A tryptophan sits on one strand of this target, among leucines and isoleucines and close to a scattering of lysines and aspartates. The target is a putative secreted protein (Por secretion system target) from Chryseobacterium, possibly just one domain of it, and the binder is an antibody Fv. All the structures and binding outcomes here are computed; none is measured.

Target sequence: MKNSCAETFSKTITIGSLGTADMKVQPELTFYPNPVKDFCHIKSKEKIKDIMVYDMAQRKLSDWKSLHTYDIQLDFSTYSKGVYMISILYENDRRESIKIMVK

Starting design: VH: EVQLVESGGGLVQPGGSLRLSCATSGFTSNYDWSSWVRQAPGKGLVWIGEVNADGDIINYTPSLKDQFTISRDNAKNTLYLQMNSLRAEDTAVYYCTRNDHDGYILRTGLFTYWGQGTLVTVSS VL: DIQMTQSPSSLSASVGDRVTITCRASQDIRKALNWYQQKPGKAPKLLIYYADKLQSGVPSRFSGSGSGTDFTFTISSLQPEDIATYYCQQRRKPPWTFGQGTKLEIK

This is the structural model for those sequences.
């Protein structure tokens, strides 16, 4: 699993109870590339149930439900340039949000 | 067993309206994107539009968007196509179809499950 | 809109023949191309997606290839049950558009 440039740490930092110096950091969620032109690869150690994509005005632009997978690609190739929010719901009902820049 | 069953087709006069239904059953865990596709007699397939799982995102072929309205009622497991201002060129078999995520790429336009179709004839 | 052009419009072949149908996109669609079979009186059935990937349950005599703008669908050994119209469809960007179809008949 690979990052484009250096975007892995943006989500890794939300992991763990606290004590960042005491633990080896393992990425739970990896996404690349960012910025994205076509496909954003999303890989997680937790099983993904739902994914939603929002613009910065919080309008829902797409959603994908009941995925049951660890590894997906989102197609941004027809999206306008800008920043988007990706909301991920895991099968254990945990949620995460990440920002992606479309260029 | 996955099933999609269209209904509501029939004869309608030019300028008229008609609502088609697509009853869905047998899907194990998905509320996925769904589409309507039509085929005029002896002609090819034309995508009309799509709707997401929640029913709040709807995309259309641009030339058709003012004539057709797609909706869904998840409590009834039913998709709808409202057709207005019908013309003879709208005569076709209308299919509902359901997208499948082909494992890893989240994009619509993969038509895995199809109903049998319902015929709409627009004629005086 | 991305236009899809199939060739030929129709063809006849004998059982056992190798059959080839081509599909051309009006712009680069990478490998975002699907192939469907529609038997008379039936709904279309997905055979191949992403240019060359065989849908589950589809016989291995069906195959696809190509990328960019030029794509090929092949039946390696034609069977009687393969009489149908075959459609390509681009999945690069909406609106999702189909080729005009290729009607395949058995001699």
């Amino acid at each position: 699993m690979k990052n484009s440039c250096a975007e892995t740490f943006s989500k890794t930092i939300t992991i763990g109870s606290l004590g960042t110096a005491d633990m080896k950091v393992q990425p739970e969620l990896t996404f690349y590339p960012n910025p994205v032109k076509d496909f954003c690869h999303i890989k997680s150690k937790e099983k993904i149930k739902d994914i939603m994509v929002y613009d910065m005005a919080q309008r829902k632009l797409s959603d994908w439900k009941s995925l049951h997978t660890y590894d997906i690609q989102l197609d941004f190739s027809t999206y306008s340039k800008g920043v988007y929010m990706i909301s991920i719901l895991y099968e254990n009902d945990r949620r995460e949000s990440i920002k992606i820049m479309v260029k | 067993e996955v099933q999609l069953v269209e209904s509501g087709g029939g004869l309608v006069q030019p300028g008229g309206s008609l609502r088609l239904s697509c009853a869905t059953s047998g899907f194990t865990s998905n509320y996925d994107w769904s589409s309507w596709v039509r085929q005029a007699p002896g002609k090819g397939l034309v995508w009309i539009g799509e709707v997401n799982a929640d029913g709040d995102i709807i995309n259309y072929t641009p030339s058709l968007k003012d004539q057709f309205t797609i909706s869904r009622d998840n409590a009834k497991n039913t998709l709808y196509l409202q057709m207005n201002s019908l013309r003879a060129e709208d005569t076709a078999v209308y299919y509902c179809t359901r997208n499948d995520h082909d494992g890893y790429i989240l994009r619509t336009g993969l038509f895995t499950y199809w109903g049998q179709g319902t015929l709409v004839t627009v004629s005086s | 809109d991305i236009q899809m052009t199939q060739s030929p419009s129709s063809l006849s072949a004998s059982v056992g023949d190798r059959v080839t149908i081509t599909c051309r996109a009006s712009q680069d669609i990478r490998k975002a191309l699907n192939w469907y079979q529609q038997k008379p009186g039936k709904a279309p059935k997905l055979l191949i997606y992403y240019a060359d990937k065989l849908q589950s349950g589809v016989p291995s005599r069906f195959s696809g290839s190509g990328s960019g703008t030029d794509f090929t669908f092949t039946i390696s050994s034609l069977q009687p049950e393969d009489i149908a119209t075959y459609y390509c469809q681009q999945r690069r960007k909406p609106p999702w558009t189909f080729g005009q179809g290729t009607k395949l008949e058995i001699k």

Numbering runs sequentially along each chain rather than following an antibody scheme. At the start, heavy-chain Leu106 in CDR-H3 rests against the target's tryptophan, Trp64, and its neighbors Ile51, Leu67, Ile72 and Leu74. CDR-H2 faces the target's Lys60, Asp63 and Lys65.

Carrying tyrosine in place of heavy-chain Asn52 and leucine in place of Arg107, the binder is predicted to bind far less readily. Asn52 had hydrogen-bonded to the target's Asp63, and Arg107 had leaned on its Asp75. The variant finds no reliable pose, so there are no new contacts to inspect.

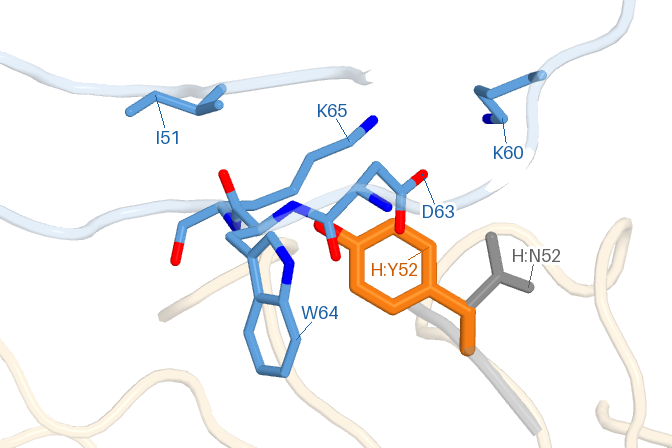
Tyrosine in place of heavy-chain Asn52, overlaid on the earlier pose near target Asp63 and Trp64, with the old side chain gray, the new orange and the target blue. Here and below, any dashes link polar atoms that lie close in one sampled model; the discussion ignores those that don't recur across predictions.

A form with serine in place of heavy-chain Ala53, threonine in place of Ile57, proline in place of Thr108 and phenylalanine in place of light-chain Lys93 performs much worse in prediction than the best design so far. Ile57 had covered the target's Lys60, Leu61 and Ser62; threonine offers only a hydrogen bond to Lys60. Lost packing may matter, but four mutations share the result.

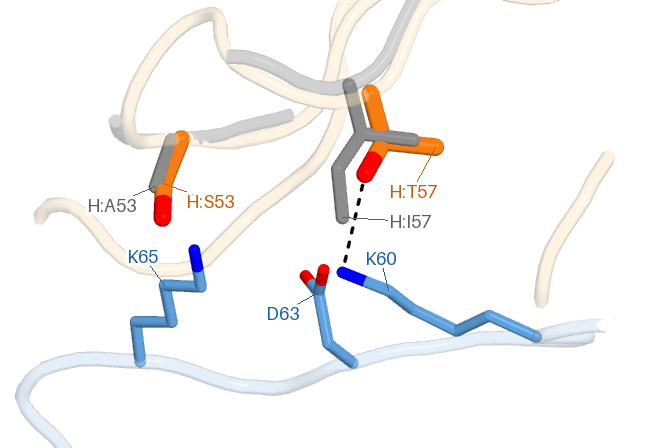
Heavy-chain Thr57 and Ser53 near target Lys60, Asp63 and Lys65, with the old binder overlaid on the new pose.

If we put arginine in place of heavy-chain Asp56 and leucine in place of Ile105, we see looser predicted binding. Leucine keeps the contacts with target Phe39 and Gln73 and adds Asp75. Arginine is the likelier problem, since it gives up a salt bridge to the target's Lys60 and finds no lasting partner.

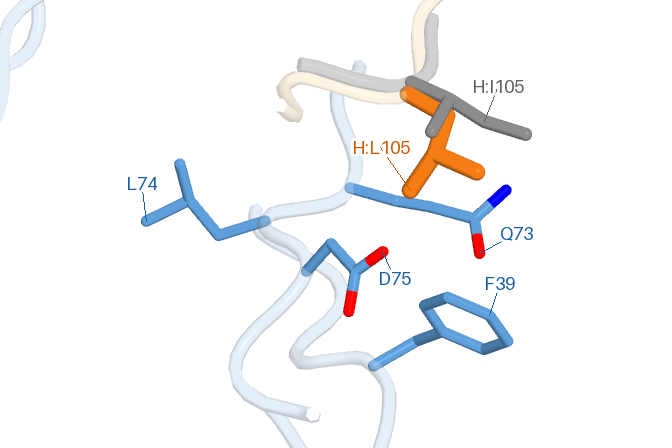
Leucine in place of heavy-chain Ile105, beside target Phe39, Gln73 and Asp75.

The variant with tryptophan in place of heavy-chain Tyr31 and methionine in place of Asp54 is a weaker predicted binder than the best design so far. Both newcomers lie against the target's Lys65, but Asp54's salt bridges to Lys60 and Lys65 are gone. Greasy contact seems a poor substitute for pairing those charges.

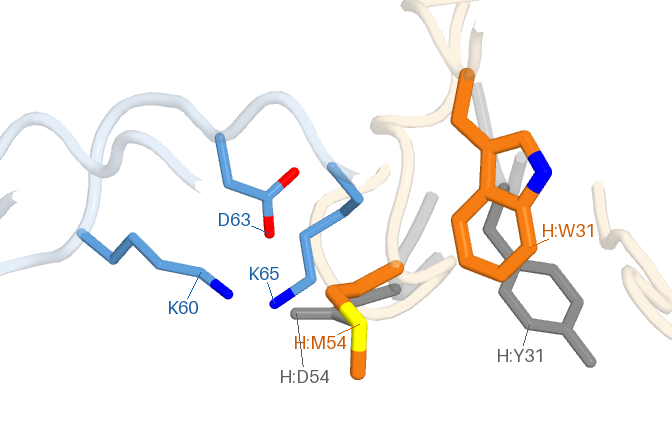
Heavy-chain Met54 and Trp31 near target Lys60, Asp63 and Lys65.

As I read the prediction, phenylalanine in place of heavy-chain Leu106 with isoleucine in place of Arg107 is a large loss for binding. The ring keeps most of leucine's partners and adds a backbone hydrogen bond to target Asp75, but misses Ile51. Ile107 touches the target's Phe39 instead of Asp75. Perhaps a flat ring fits this hydrophobic patch less well.

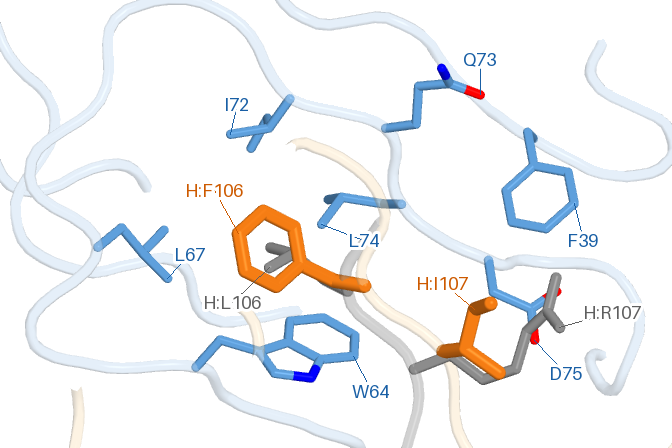
Heavy-chain Phe106 and Ile107 among target Phe39, Trp64, Leu74 and Asp75.

With glutamate in place of heavy-chain Ser29, valine in place of both Asn99 and Gly103, and serine in place of Ile105, predicted binding is worse. The first three positions make little or no contact before or after. Serine only grazes the target's Phe39 and Gln73, where isoleucine had packed, and heavy-chain Trp33 loses its contact with target Trp64.

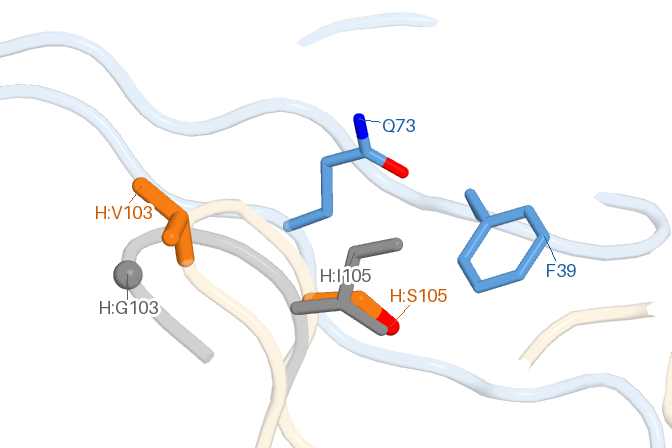
Heavy-chain Ser105 and Val103, shown with target Phe39 and Gln73.

Given valine in place of heavy-chain Ser29 and isoleucine in place of Asn52, the binder is expected to engage the target far less readily. No dependable pose emerges. Ser29 had only brushed the target's Ser66, so suspicion falls on position 52, where isoleucine cannot supply the hydrogen bond to target Asp63.

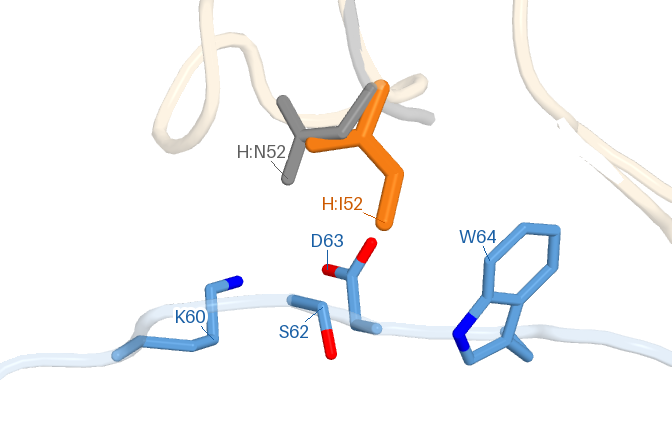
Isoleucine in place of heavy-chain Asn52, overlaid on the earlier pose near target Ser62, Asp63 and Trp64.

The form with aspartate in place of heavy-chain Tyr31 and methionine in place of Arg107 performs better in prediction than the best design so far. Tyrosine had hardly reached the target's Lys65, while aspartate nestles against it and adds a backbone-to-backbone hydrogen bond. Flexible methionine spans the target's Phe39 and Asp75. Heavy-chain Asp32 and Ala53 also gain hydrogen bonds, to target Trp64 and Asp63. Either mutation could be responsible, and both carry forward.

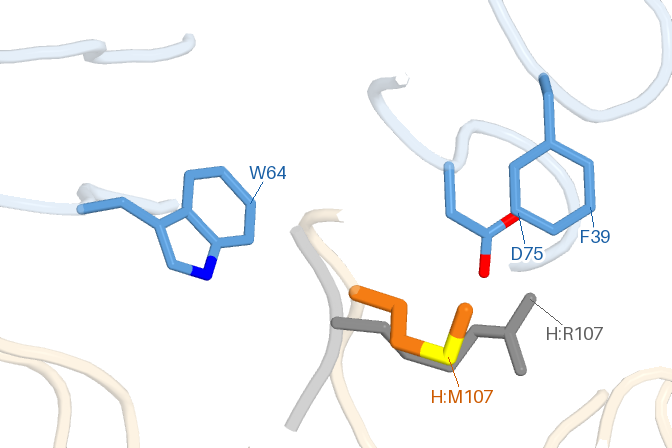
Methionine in place of heavy-chain Arg107, with target Phe39, Trp64 and Asp75.

Introduce methionine in place of heavy-chain Asp56 and tyrosine in place of Thr108, and we see much looser predicted binding. The salt bridge to target Lys60 disappears again, and tyrosine merely skims the target's Thr78. Heavy-chain Trp33, Asn52 and Asp54 lose packing too, suggesting a wider disturbance.

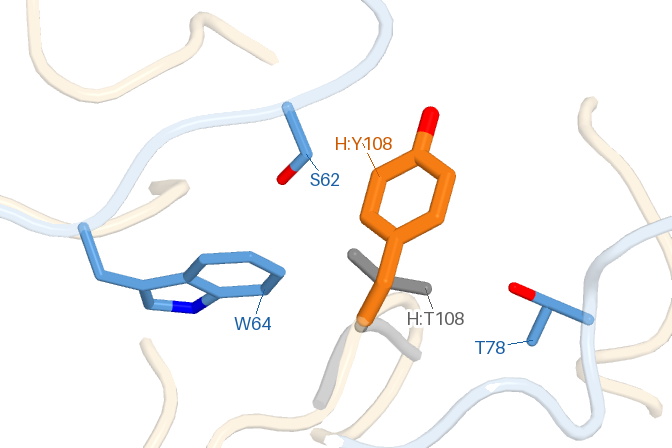
Tyrosine in place of heavy-chain Thr108, near target Ser62, Trp64 and Thr78.

The variant with glycine in place of both heavy-chain Asp32 and Tyr104 is predicted to be about equivalent to the best design so far. It sheds a hydrogen bond to the target's Trp64 and packing on its Ile72. Position 104 still bonds to target Gln73 through the backbone, which may be why the ring is dispensable. The pair is not kept.

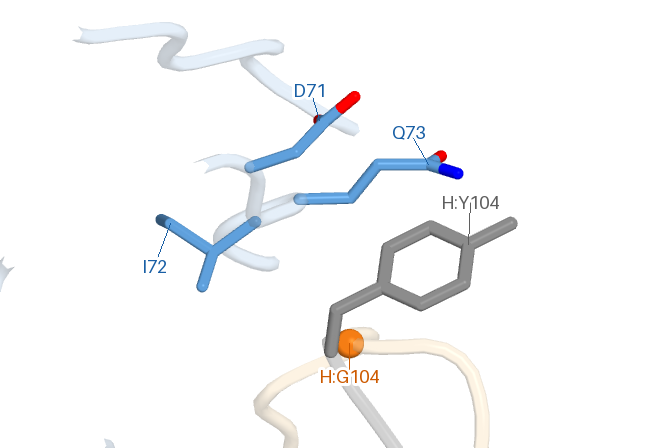
Glycine in place of heavy-chain Tyr104, beside target Asp71, Ile72 and Gln73.

The way I see it, tyrosine in place of heavy-chain Asp54 with tryptophan in place of light-chain Arg30 is a large predicted loss. Salt bridges to the target's Lys60, Lys65 and Asp38 vanish, and the binder adopts a different pose. The tyrosine lands on the target's own Tyr54 and Gln58, the tryptophan on its Glu28, Lys45 and Glu46. The charge pairs probably helped orient the antibody.

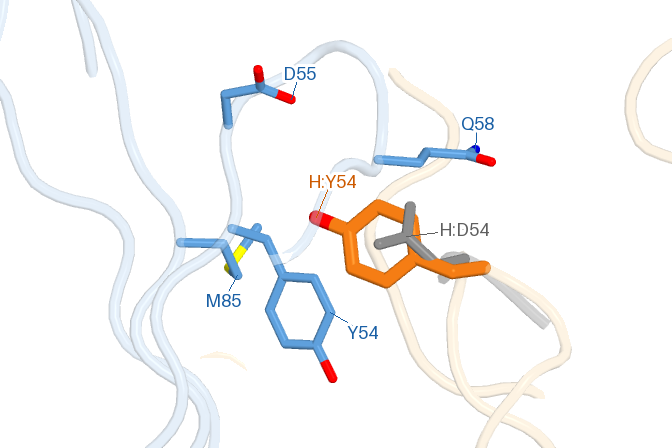
Tyrosine in place of heavy-chain Asp54 near target Tyr54 and Gln58, with the old binder overlaid on the new pose.

With tyrosine back in place of heavy-chain Asp31 and serine in place of Asn52, modelled binding is worse. Tyrosine touches the target's Lys65 without the backbone hydrogen bond. Serine is polar, but apparently too short to hold target Asp63 as asparagine does.

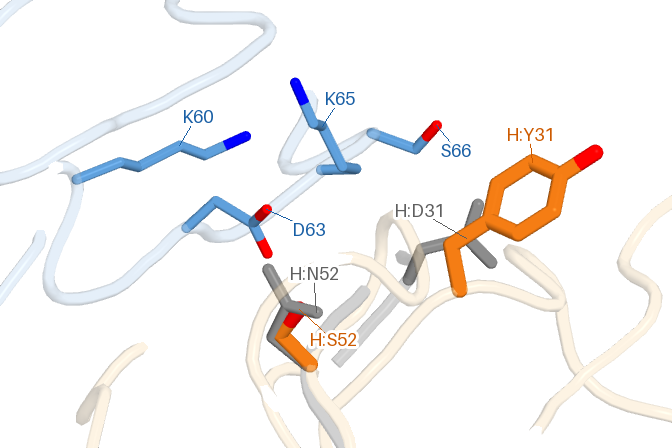
Heavy-chain Tyr31 and Ser52 near target Asp63, Lys65 and Ser66.

Bearing isoleucine in place of heavy-chain Ala53 and threonine in place of Leu106, the binder is predicted to bind far less readily. Position 53 trades its backbone hydrogen bond to target Asp63 for contact with Lys65. Threonine adds a hydrogen bond to the target's Gln73 and touches Ile72, but loses Ile51 and Leu67, as might be expected of a shorter side chain.

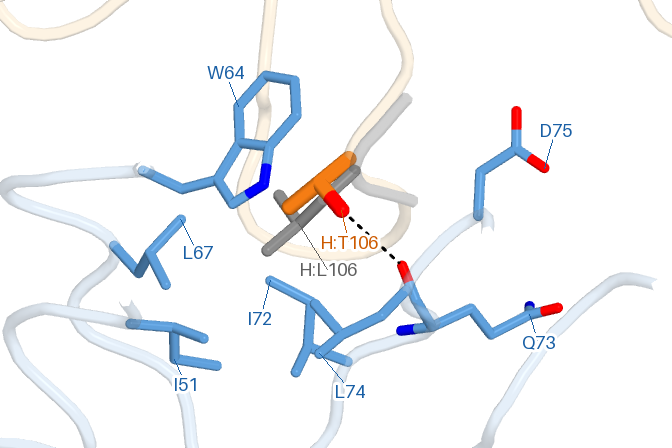
Threonine in place of heavy-chain Leu106, among target Ile51, Trp64, Leu67 and Gln73.

A form with serine in place of heavy-chain Asn30, asparagine in place of Gly103 and glycine in place of both Asp32 and Tyr104 outperforms the best design so far in prediction. The two glycines alone made little difference, which points to Ser30, Asn103 or their interplay with the glycines. The contacts don't explain the gain: Ser30 loses a backbone hydrogen bond to target Ser66, and Asn103 has no steady target partner. All four carry forward.

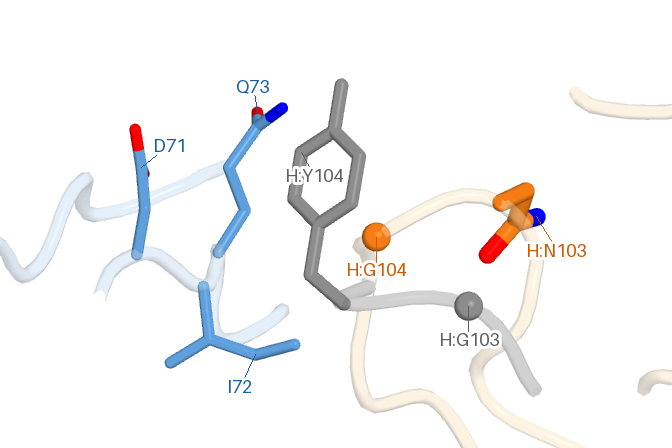
Heavy-chain Gly104 and Asn103, shown with target Asp71, Ile72 and Gln73.

If we try glycine in place of heavy-chain Ser29 and serine in place of Leu106, predicted binding loosens. Glycine gains a backbone hydrogen bond to the target's Ser66. Serine keeps the backbone bonds to target Gln73 and Asp75 but packs only on Trp64, letting go of Leu67, Ile72 and Leu74. Backbone pairing alone seems insufficient here.

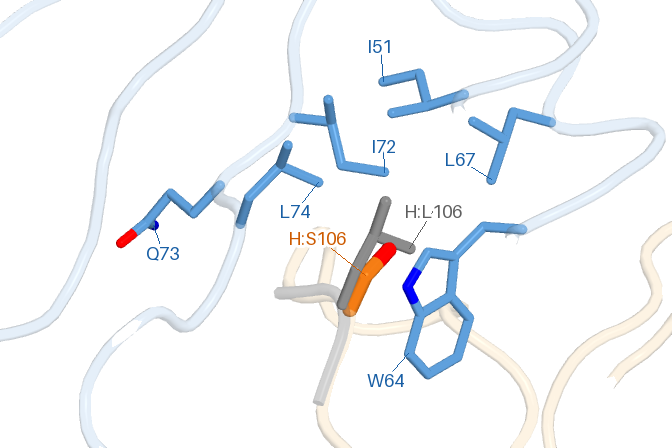
Serine in place of heavy-chain Leu106, near target Trp64, Leu67, Ile72 and Leu74.

The variant with glutamine in place of light-chain Arg91 and methionine in place of Arg92 is a stronger predicted binder than the best design so far. These CDR-L3 mutations surrender a salt bridge to the target's Asp75 and a hydrogen bond to its Ser77 backbone. In exchange, Met92 settles on target Thr78 and heavy-chain Ile105 reaches Asp75. Packing may be worth more than charge at this edge. Both carry forward.

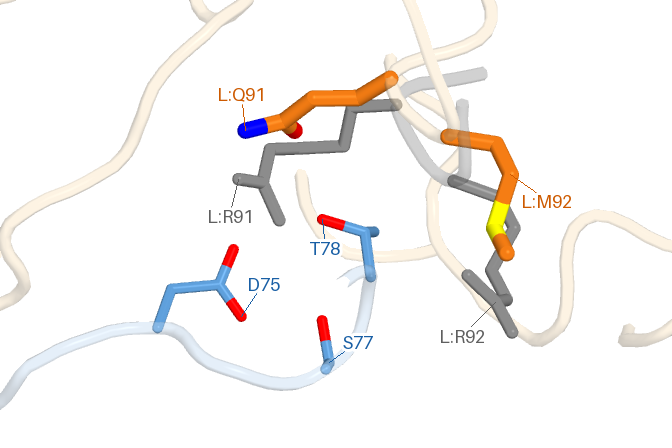
Light-chain Gln91 and Met92 beside target Asp75, Ser77 and Thr78.

On my reading, isoleucine in place of heavy-chain Ala53 with threonine in place of light-chain Arg30 is a large computed loss. No trustworthy pose is found. Alanine had sat against the target's Asp63 and Lys65, where isoleucine may be too bulky, and threonine cannot reproduce arginine's salt bridge to target Asp38.

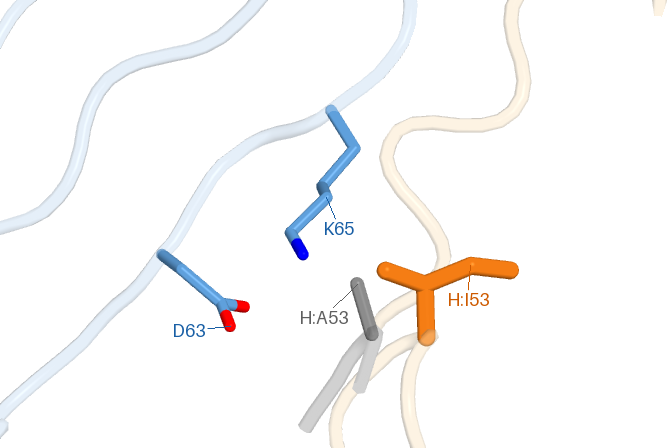
Isoleucine in place of heavy-chain Ala53, with target Asp63 and Lys65.

With leucine in place of heavy-chain Ser30 and tryptophan in place of Leu106, predicted binding is far worse. Again there is no reliable pose. Both original residues touched the target's Leu67, so enlarging them together may overcrowd the patch.

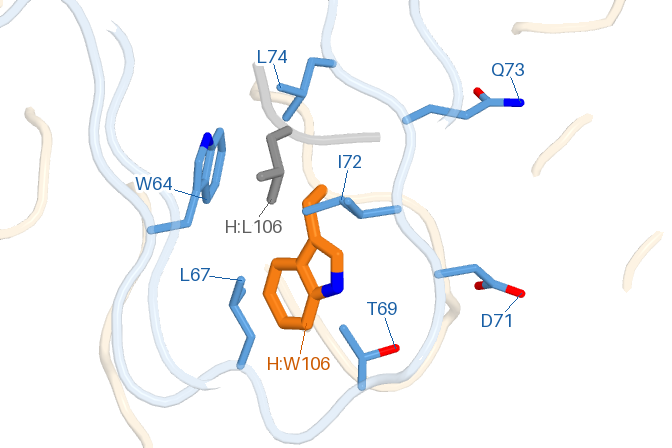
Tryptophan in place of heavy-chain Leu106, with target Trp64, Leu67, Ile72 and Leu74.

The best design overall combines heavy-chain Ser30, Asp31, Gly32, Asn103, Gly104 and Met107 with light-chain Gln91 and Met92. It is predicted to bind far better than the start, and its interface is modelled with confidence.

Final design: VH: EVQLVESGGGLVQPGGSLRLSCATSGFTSSDGWSSWVRQAPGKGLVWIGEVNADGDIINYTPSLKDQFTISRDNAKNTLYLQMNSLRAEDTAVYYCTRNDHDNGILMTGLFTYWGQGTLVTVSS VL: DIQMTQSPSSLSASVGDRVTITCRASQDIRKALNWYQQKPGKAPKLLIYYADKLQSGVPSRFSGSGSGTDFTFTISSLQPEDIATYYCQQQMKPPWTFGQGTKLEIK

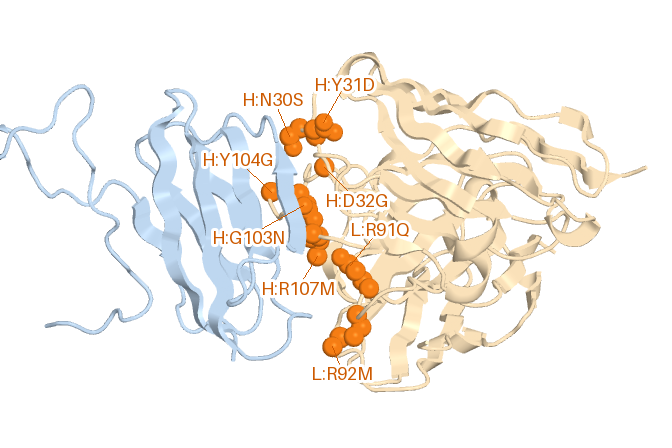
The final complex, with the target pale blue, the binder pale orange and side chains that differ from the start as orange spheres.

So what does this target want? Mutations always came in groups, so single-position lessons are inferences. The predictions favor a medium-sized aliphatic side chain, heavy-chain Leu106, on the target's patch of Ile51, Trp64, Leu67, Ile72 and Leu74, while CDR-H3 pairs its backbone with target Gln73 and Asp75. Beside it, they favor hydrophobic packing from heavy-chain Ile105 on target Phe39, heavy-chain Met107 on Asp75 and light-chain Met92 on Thr78.

Along the target's Lys60 to Lys65 strand, they favor heavy-chain Asp54 and Asp56 for the lysines, Asn52 for a hydrogen bond to Asp63, a small Ala53, and Asp31, Trp33 and Ile57 lying against the strand. Light-chain Arg30 pairs with target Asp38. The changes to avoid, by these predictions, are aromatic or small polar residues at heavy-chain 106, replacing Asn52, adding bulk at 53, and giving up the salt bridges to the target's Lys60, Lys65 and Asp38.